The target is a multiubiquitin domain-containing protein from Burkholderiales, possibly just one domain of it.

Target sequence: MSTQQPSQGAAEHRPPPHPHPVQYEIFVNGKPRKYHHEQISYEDVVRLAFPEGPFDILYTVAFANLHGHDGTLAPGQSTAVHNGMEFRVRKTNRS

Starting minibinder sequence: GEEKQEAINDLRFLFFKVYKLFQEVNGSPKIEGLFKKRRKGGFTLKDMLKFLEMIKKNFEKNENEDDEDEEKRRRRRKLRRLIRKAYKLVRKLL

Predicted starting complex, target first:
Amino acid sequence: MSTQQPSQGAAEHRPPPHPHPVQYEIFVNGKPRKYHHEQISYEDVVRLAFPEGPFDILYTVAFANLHGHDGTLAPGQSTAVHNGMEFRVRKTNRS
Amino acid sequence: GEEKQEAINDLRFLFFKVYKLFQEVNGSPKIEGLFKKRRKGGFTLKDMLKFLEMIKKNFEKNENEDDEDEEKRRRRRKLRRLIRKAYKLVRKLL
Repeated sequence: MSTQQPSQGAAEHRPPPHPHPVQYEIFVNGKPRKYHHEQISYEDVVRLAFPEGPFDILYTVAFANLHGHDGTLAPGQSTAVHNGMEFRVRKTNRS
Repeated sequence: GEEKQEAINDLRFLFFKVYKLFQEVNGSPKIEGLFKKRRKGGFTLKDMLKFLEMIKKNFEKNENEDDEDEEKRRRRRKLRRLIRKAYKLVRKLL
């Protein structure tokens, strides 16, 4: 896969080398993670918490910001990412 | 086991909320060392208990401030409930 930073020549609309230099440090179930997008989805957080799945059950996802609002994410929802953000991801007992 | 780890994760998240709300009510930062340990992953149940005791003492000393508006008073009540909940969970895990 091409990783040319000057991708102006390659015209591939984007390898995973970052669209911008900003990186965030977040915590998912107490583990530090680096994250480099300005938004994070329910699905992204679940995969960070449980990389092996399962992905066909419902999780509860709560978040808290050091400065700003707390909340939850439902499937398909996203929230803005901030440094120091905490996520709590819990499996439910229901499929 | 897994249930104990889930309870530890719950407590860590609750503690973050306690810290955050404490800062909103009191300004900060007597527990800033806690957040340095959080980044390094060395945050233990003993650490949480020590900091909860410190927060509780500070909170009780400032309980009779007369200049509080109703919103700040509501935040203090919420903080008190969260501190109590956190204590119960820490002691259950120790």

All structures and effects described here were computed, not measured.

Predicted binding after E6R/F16H/R39V was far worse than that of the starting design, which served as the reference. In the binder's first helix, E6 had formed a salt bridge and a backbone hydrogen bond with target R88, and F16 had rested against target A64, N65, L66 and E86. In the second helix, R39 had paired with target E25. The mutations removed both acid-base pairings and made the ring smaller and more polar, but with no reliable bound structure, the loss could not be traced to any one of them.

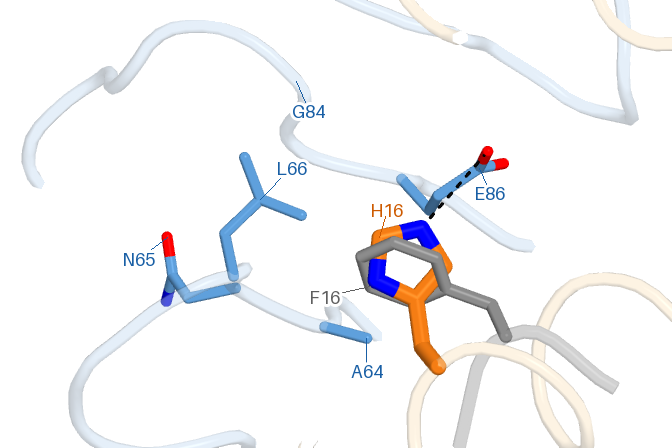
F16H near target A64, N65, L66, G84 and E86, with the old side chain gray, the new one orange and target residues blue. Dashes in these pictures mark polar contacts in a single prediction; the discussion ignores those that don't recur across predictions.

D10Q in the binder was expected to lower affinity sharply. D10, in the first helix, had made salt bridges to both R88 and R90 of the target. The neutral glutamine only leaned on R88, and binder E6, N9 and F13 lost contacts too. This suggested that a negative charge here held that stretch of helix against the target's arginines.

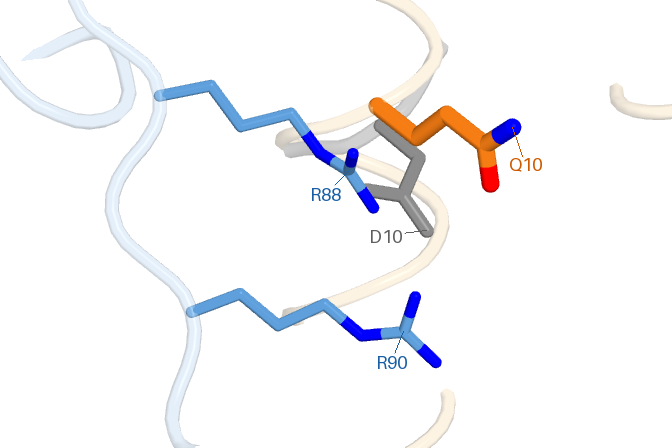
D10Q with target R88 and R90.

Modelled affinity after D10M/Q23K/F35M was reduced. Methionine at position 10 lay against target R88 but could not replace the salt bridges, and binder E6 switched from target R88 to R90. M35 kept the contact F35 had made with target L66, while K23 merely grazed target H67. The missing aspartate was again a likely cause, though the contacts did not show why the loss was smaller than with D10Q.

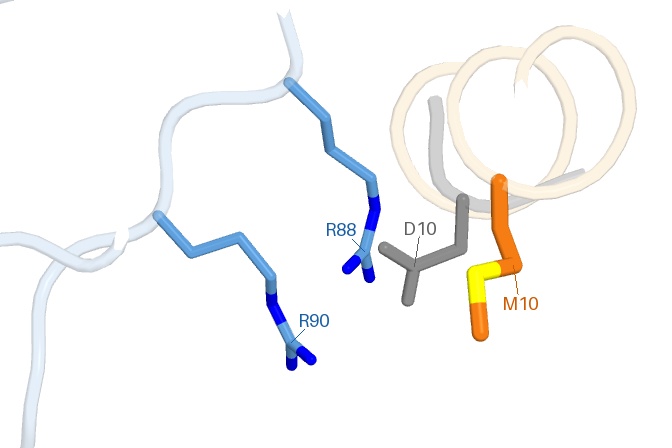
D10M with target R88 and R90.

Following D10Q/F13E/F16Q, the complex was predicted to be much less stable, and no dependable binding mode emerged. Binder F13 had sat across the target's strands, touching A62, F63, A64, E86, F87 and R88. Glutamate there put a charge where a hydrophobic ring had been, close to the like-charged target E86, while Q16 removed the neighboring ring. Since D10Q was damaging by itself, their added cost was unclear.

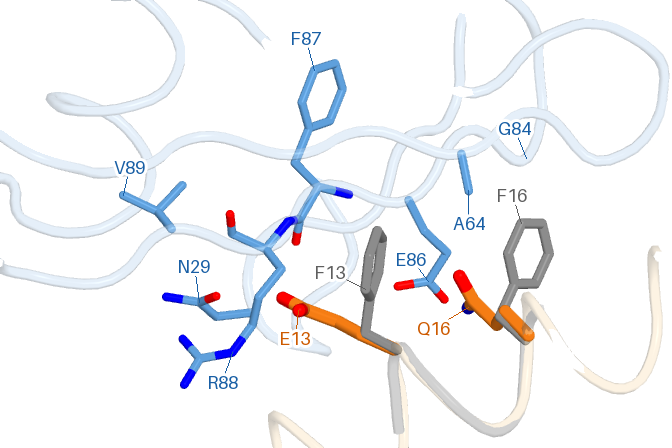
F13E and F16Q, laid onto the earlier design's pose, with target residues including A64, E86, F87 and R88.

The design with R12D/F13E/R39K was computed to bind far worse than the reference, with no trustworthy placement on the target. Binder R12 had touched target G30, and K39 preserved the charge that had paired with target E25. F13E was the strongest suspect because it replaced such a broad nonpolar contact, but it was not tested alone.

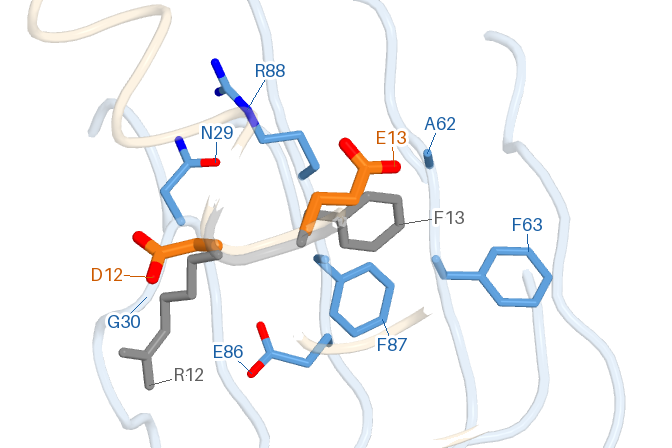
F13E and R12D, laid onto the earlier design's pose, near target G30, A62, F63, E86, F87 and R88.

E6Y/K20D/R39H was expected to weaken affinity greatly, and the binder's position became uncertain. Binder K20 had reached from the first helix to a target loop, lying along N65 and L66, hydrogen bonding to the backbone of N65 and G68, and forming a salt bridge with D70. A short aspartate could not donate those hydrogen bonds and would probably repel D70. The salt bridges from binder positions 6 and 39 were removed too, so the cause may have been shared.

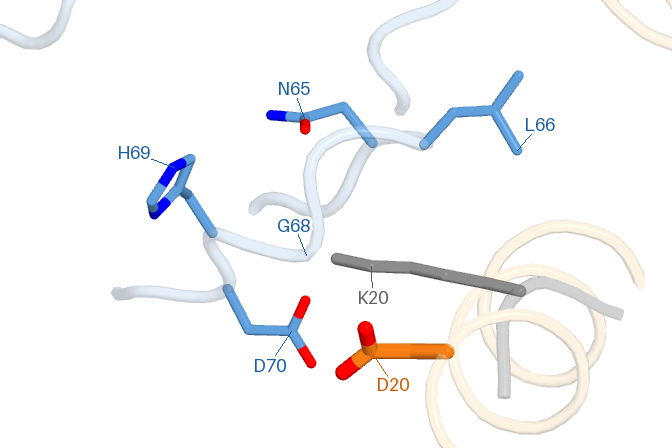
K20D with target N65, L66, G68, H69 and D70.

After F16Y/F35K/R38V, predicted affinity fell. Binder Y16 kept the phenylalanine's contacts and added hydrogen bonds to the backbone of target L66 and G84. In the second helix, however, K35 let go of target L66. V38 touched L66 but gave up the arginine's packing on target F27, its hydrogen bond to G84 and its salt bridge with E86. Binder R39 also parted from target E25. The tyrosine appeared to fit, so the second helix was the more plausible source of the loss.

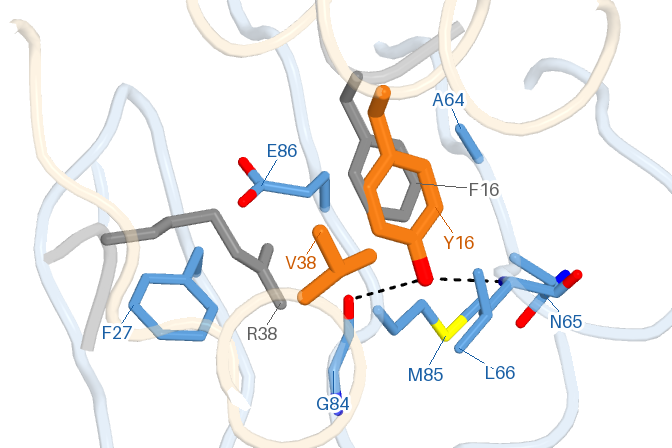
F16Y and R38V with target residues including F27, A64, L66, G84 and E86.

With R39N, the modelled complex was about as stable as the reference. The binder traded its salt bridge with target E25 for a contact between the asparagine and target F27. That bridge therefore seemed dispensable in this setting, as solvent-exposed ion pairs often are. The mutation was not kept.

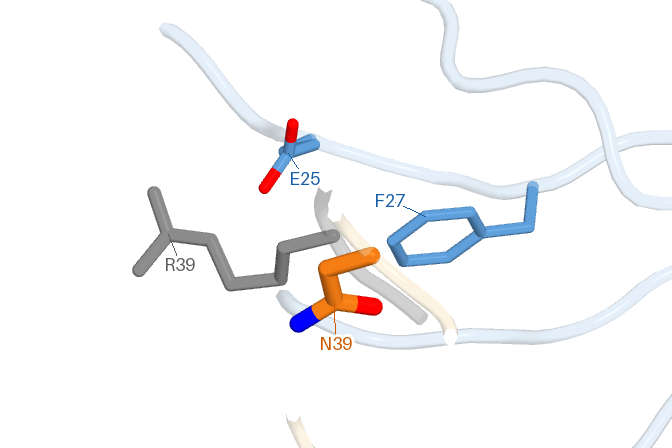
R39N with target E25 and F27.

Predicted binding after E2D/D10Y/F13W was much weaker than that of the reference. Binder W13 touched the same target residues as F13, but Y10 only rested on target R88, without the aspartate's salt bridges. D2 lost a marginal contact with target K91. Although binder K17 gained a salt bridge with target D70, binder E6, N9 and R38 all lost contacts. The result echoed D10Q and left open whether tryptophan itself was tolerated.

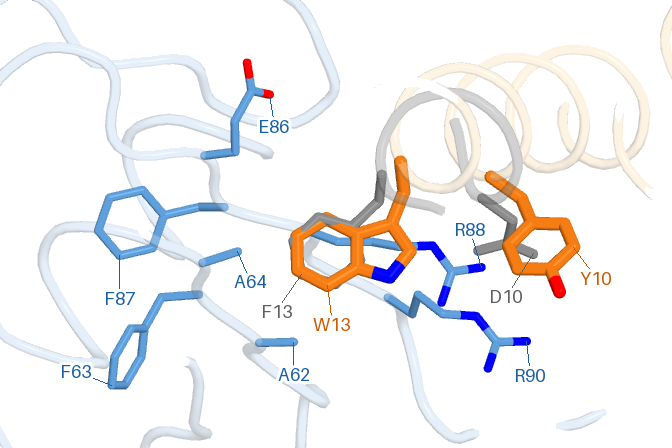
F13W and D10Y with target residues including A62, A64, F87, R88 and R90.

Y19F/R38K/R39Y was expected to leave affinity roughly intact. Binder K38 made none of the arginine's contacts, but Y39 packed against target E86 and hydrogen bonded to it, while F19 settled against target L66. These gains may have offset the losses, suggesting that the second helix could meet the target in more than one way. The reference stayed the same.

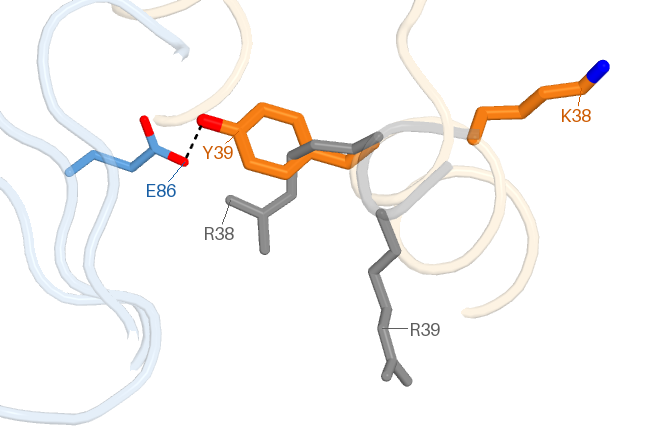
R38K and R39Y with target E86, the old binder laid onto the new pose.

Computed affinity after F13I dropped steeply, and the binder no longer had a well-defined position. This single mutation showed that hydrophobicity alone was not enough at binder position 13. Isoleucine is smaller and branches close to the backbone, so it probably could not cover the surface spanning target A62 to A64 and E86 to R88 as the flat ring had.

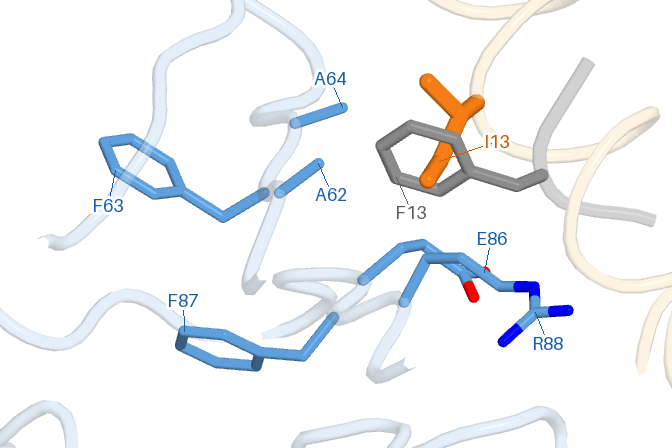
F13I with target A62, F63, A64, E86, F87 and R88.

Following E6D, the predicted stability of the complex was essentially unchanged. The shorter acid kept both the salt bridge and the backbone hydrogen bond with target R88, so this binder position apparently had some latitude in length. The mutation was not carried forward.

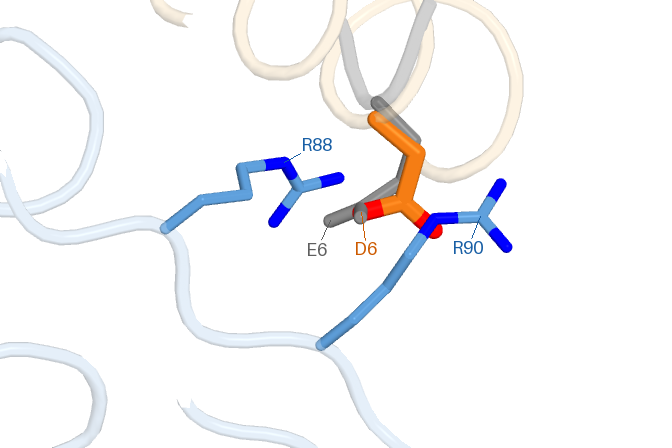
E6D with target R88 and R90.

The design with E6Q/A7E/K40R was predicted to bind better than the reference. Binder Q6 left target R88 and packed against R90, R40 formed a salt bridge with target E25, and E7 made no lasting contact. Other binder residues rearranged. E2 paired with target K91, while R39 took over from R38 at target F27, the G84 backbone and E86, leaving R38 disengaged. Binder N9 and R12 lost their contacts with target R88 and G30, respectively. No one mutation could be credited, and all three went into the new reference.

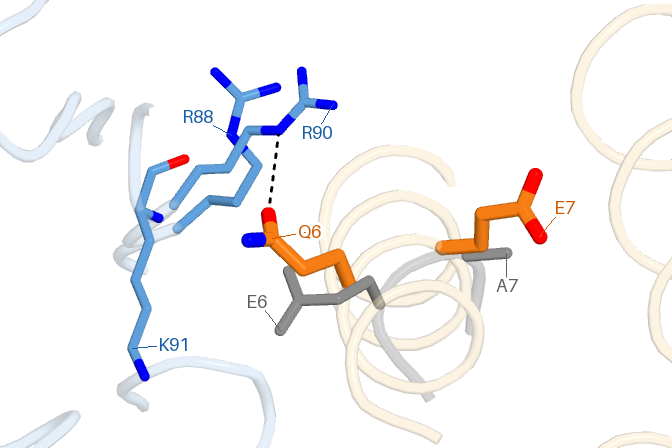
E6Q and A7E with target R88, R90 and K91.

E2W/F16R/R39T, made on this new reference, was expected to cut affinity severely and gave no credible bound structure. Binder W2 could not form the salt bridge with target K91, and T39 lacked the reach and charge of the arginine at target E86. R16 put a charged group where a ring had packed against target A64 and L66. Any of these could have contributed.

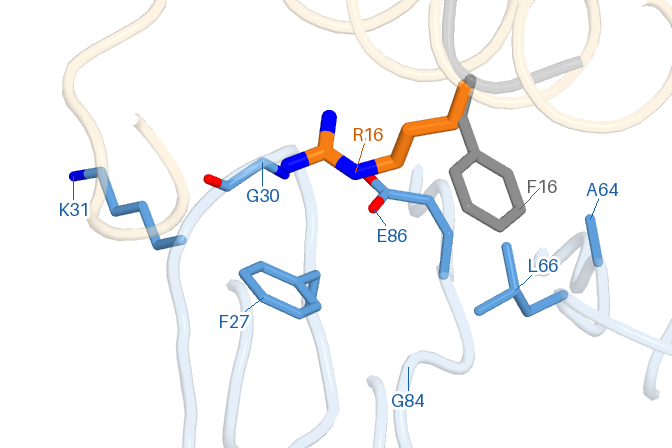
F16R, laid onto the earlier design's pose, with target residues including F27, A64, L66, G84 and E86.

Predicted affinity after E2M/F13R/K20H was greatly reduced, and the binding mode was unresolved. Arginine at binder position 13 replaced the central ring with a positive charge next to target R88. M2 removed the acid facing target K91, and H20, shorter than lysine and mostly neutral, was a poor partner for target D70. The result fitted a need for F13 without isolating it.

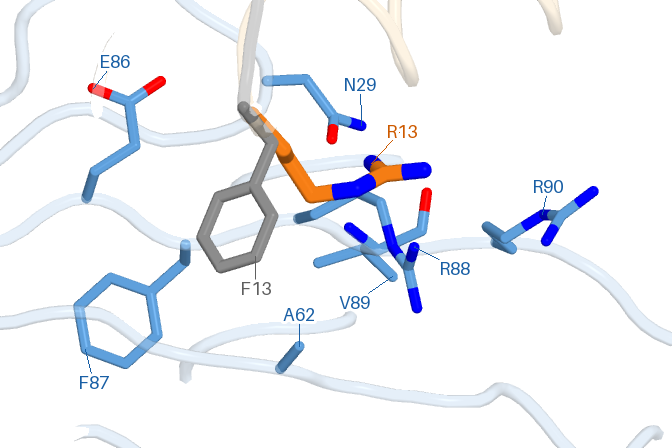
F13R, laid onto the earlier design's pose, with target residues including A62, E86, F87, R88 and R90.

Following Q6K/K17Y/K20H, the modelled complex was far less stable, with no convincing placement of the binder. K6 brought a positive charge toward target R90, where glutamine had packed. Binder K17 had only brushed target D70, but replacing it along with K20 removed both lysines near that acid. Unfavorable charge changes at both ends of the interface were a plausible explanation.

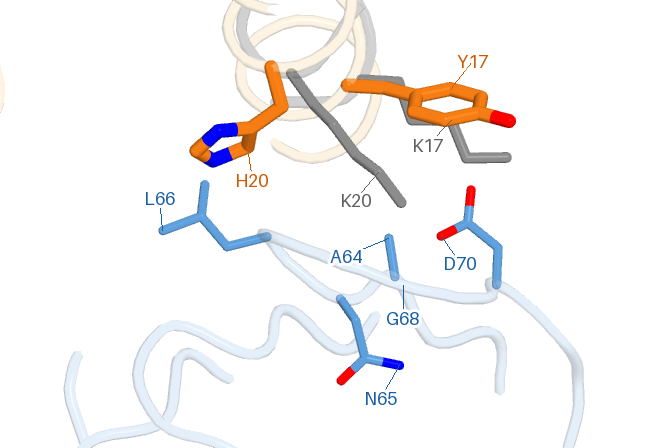
K20H and K17Y, laid onto the earlier design's pose, with target A64, N65, L66, G68 and D70.

Computed binding after K17R/R39I/R40Q was far poorer than that of the reference. Binder R17 remained only marginally in touch with target D70. I39 still packed against target F27 but lost the hydrogen bond to G84 and the salt bridge with E86, and Q40 lost the bridge to target E25. Binder F35 regained contact with target L66, evidently without compensating. Position 39 had tolerated replacement earlier, so it may have mattered more once it took over from R38, or in combination with the loss of R40.

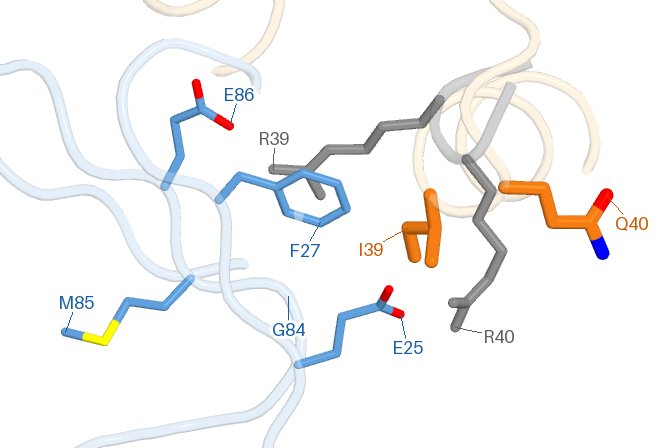
R39I and R40Q with target E25, F27, G84, M85 and E86.

R38G was expected to raise affinity. Neither the arginine in the reference nor the glycine held a steady contact with the target, so the effect was probably indirect. Binder Q6 gained a hydrogen bond to the backbone of target K91, and binder R39 packed against target G84. Removing a bulky, unengaged side chain may have let the binder settle more closely. The mutation was kept.

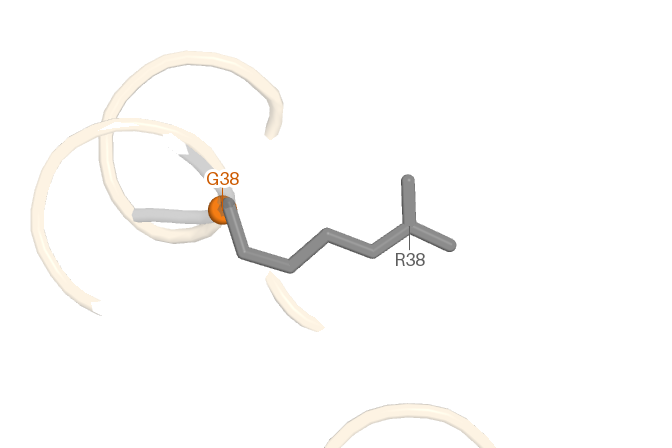
R38G, with no target residue close enough to be drawn.

The best design overall carried E6Q/A7E/R38G/K40R. It had a confidently modelled interface and was predicted to bind far better than the starting design.

Final sequence: GEEKQQEINDLRFLFFKVYKLFQEVNGSPKIEGLFKKGRRGGFTLKDMLKFLEMIKKNFEKNENEDDEDEEKRRRRRKLRRLIRKAYKLVRKLL

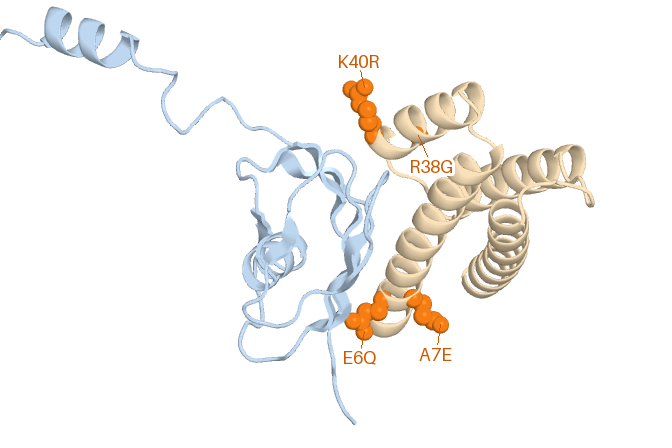
The final complex, with the target pale blue, the binder pale orange and side chains that differ from the start shown as orange spheres.

For this target, the predictions favored a first helix with phenylalanine at binder position 13, lying across target A62 to A64 and E86 to R88, and aspartate at 10, paired with target R88 and R90. Single mutations supported both. They also favored an aromatic ring at binder position 16 against target A64 to L66, and lysine at 20 reaching target D70 and the nearby loop backbone, although those positions were only changed in combinations.

Toward the edges, the best design had binder E2 paired with target K91 and a neutral Q6 against target R90. From the second helix, the predictions favored one side chain engaging target E86, best achieved by R39, which also reached target F27 and G84, with glycine beside it at 38. They argued against removing the acid at binder position 10 or putting a branched aliphatic residue at 13. Less directly, they disfavored charged residues at 13, nonaromatic or strongly polar ones at 16, a positive charge at 6, and losing the lysine at 20.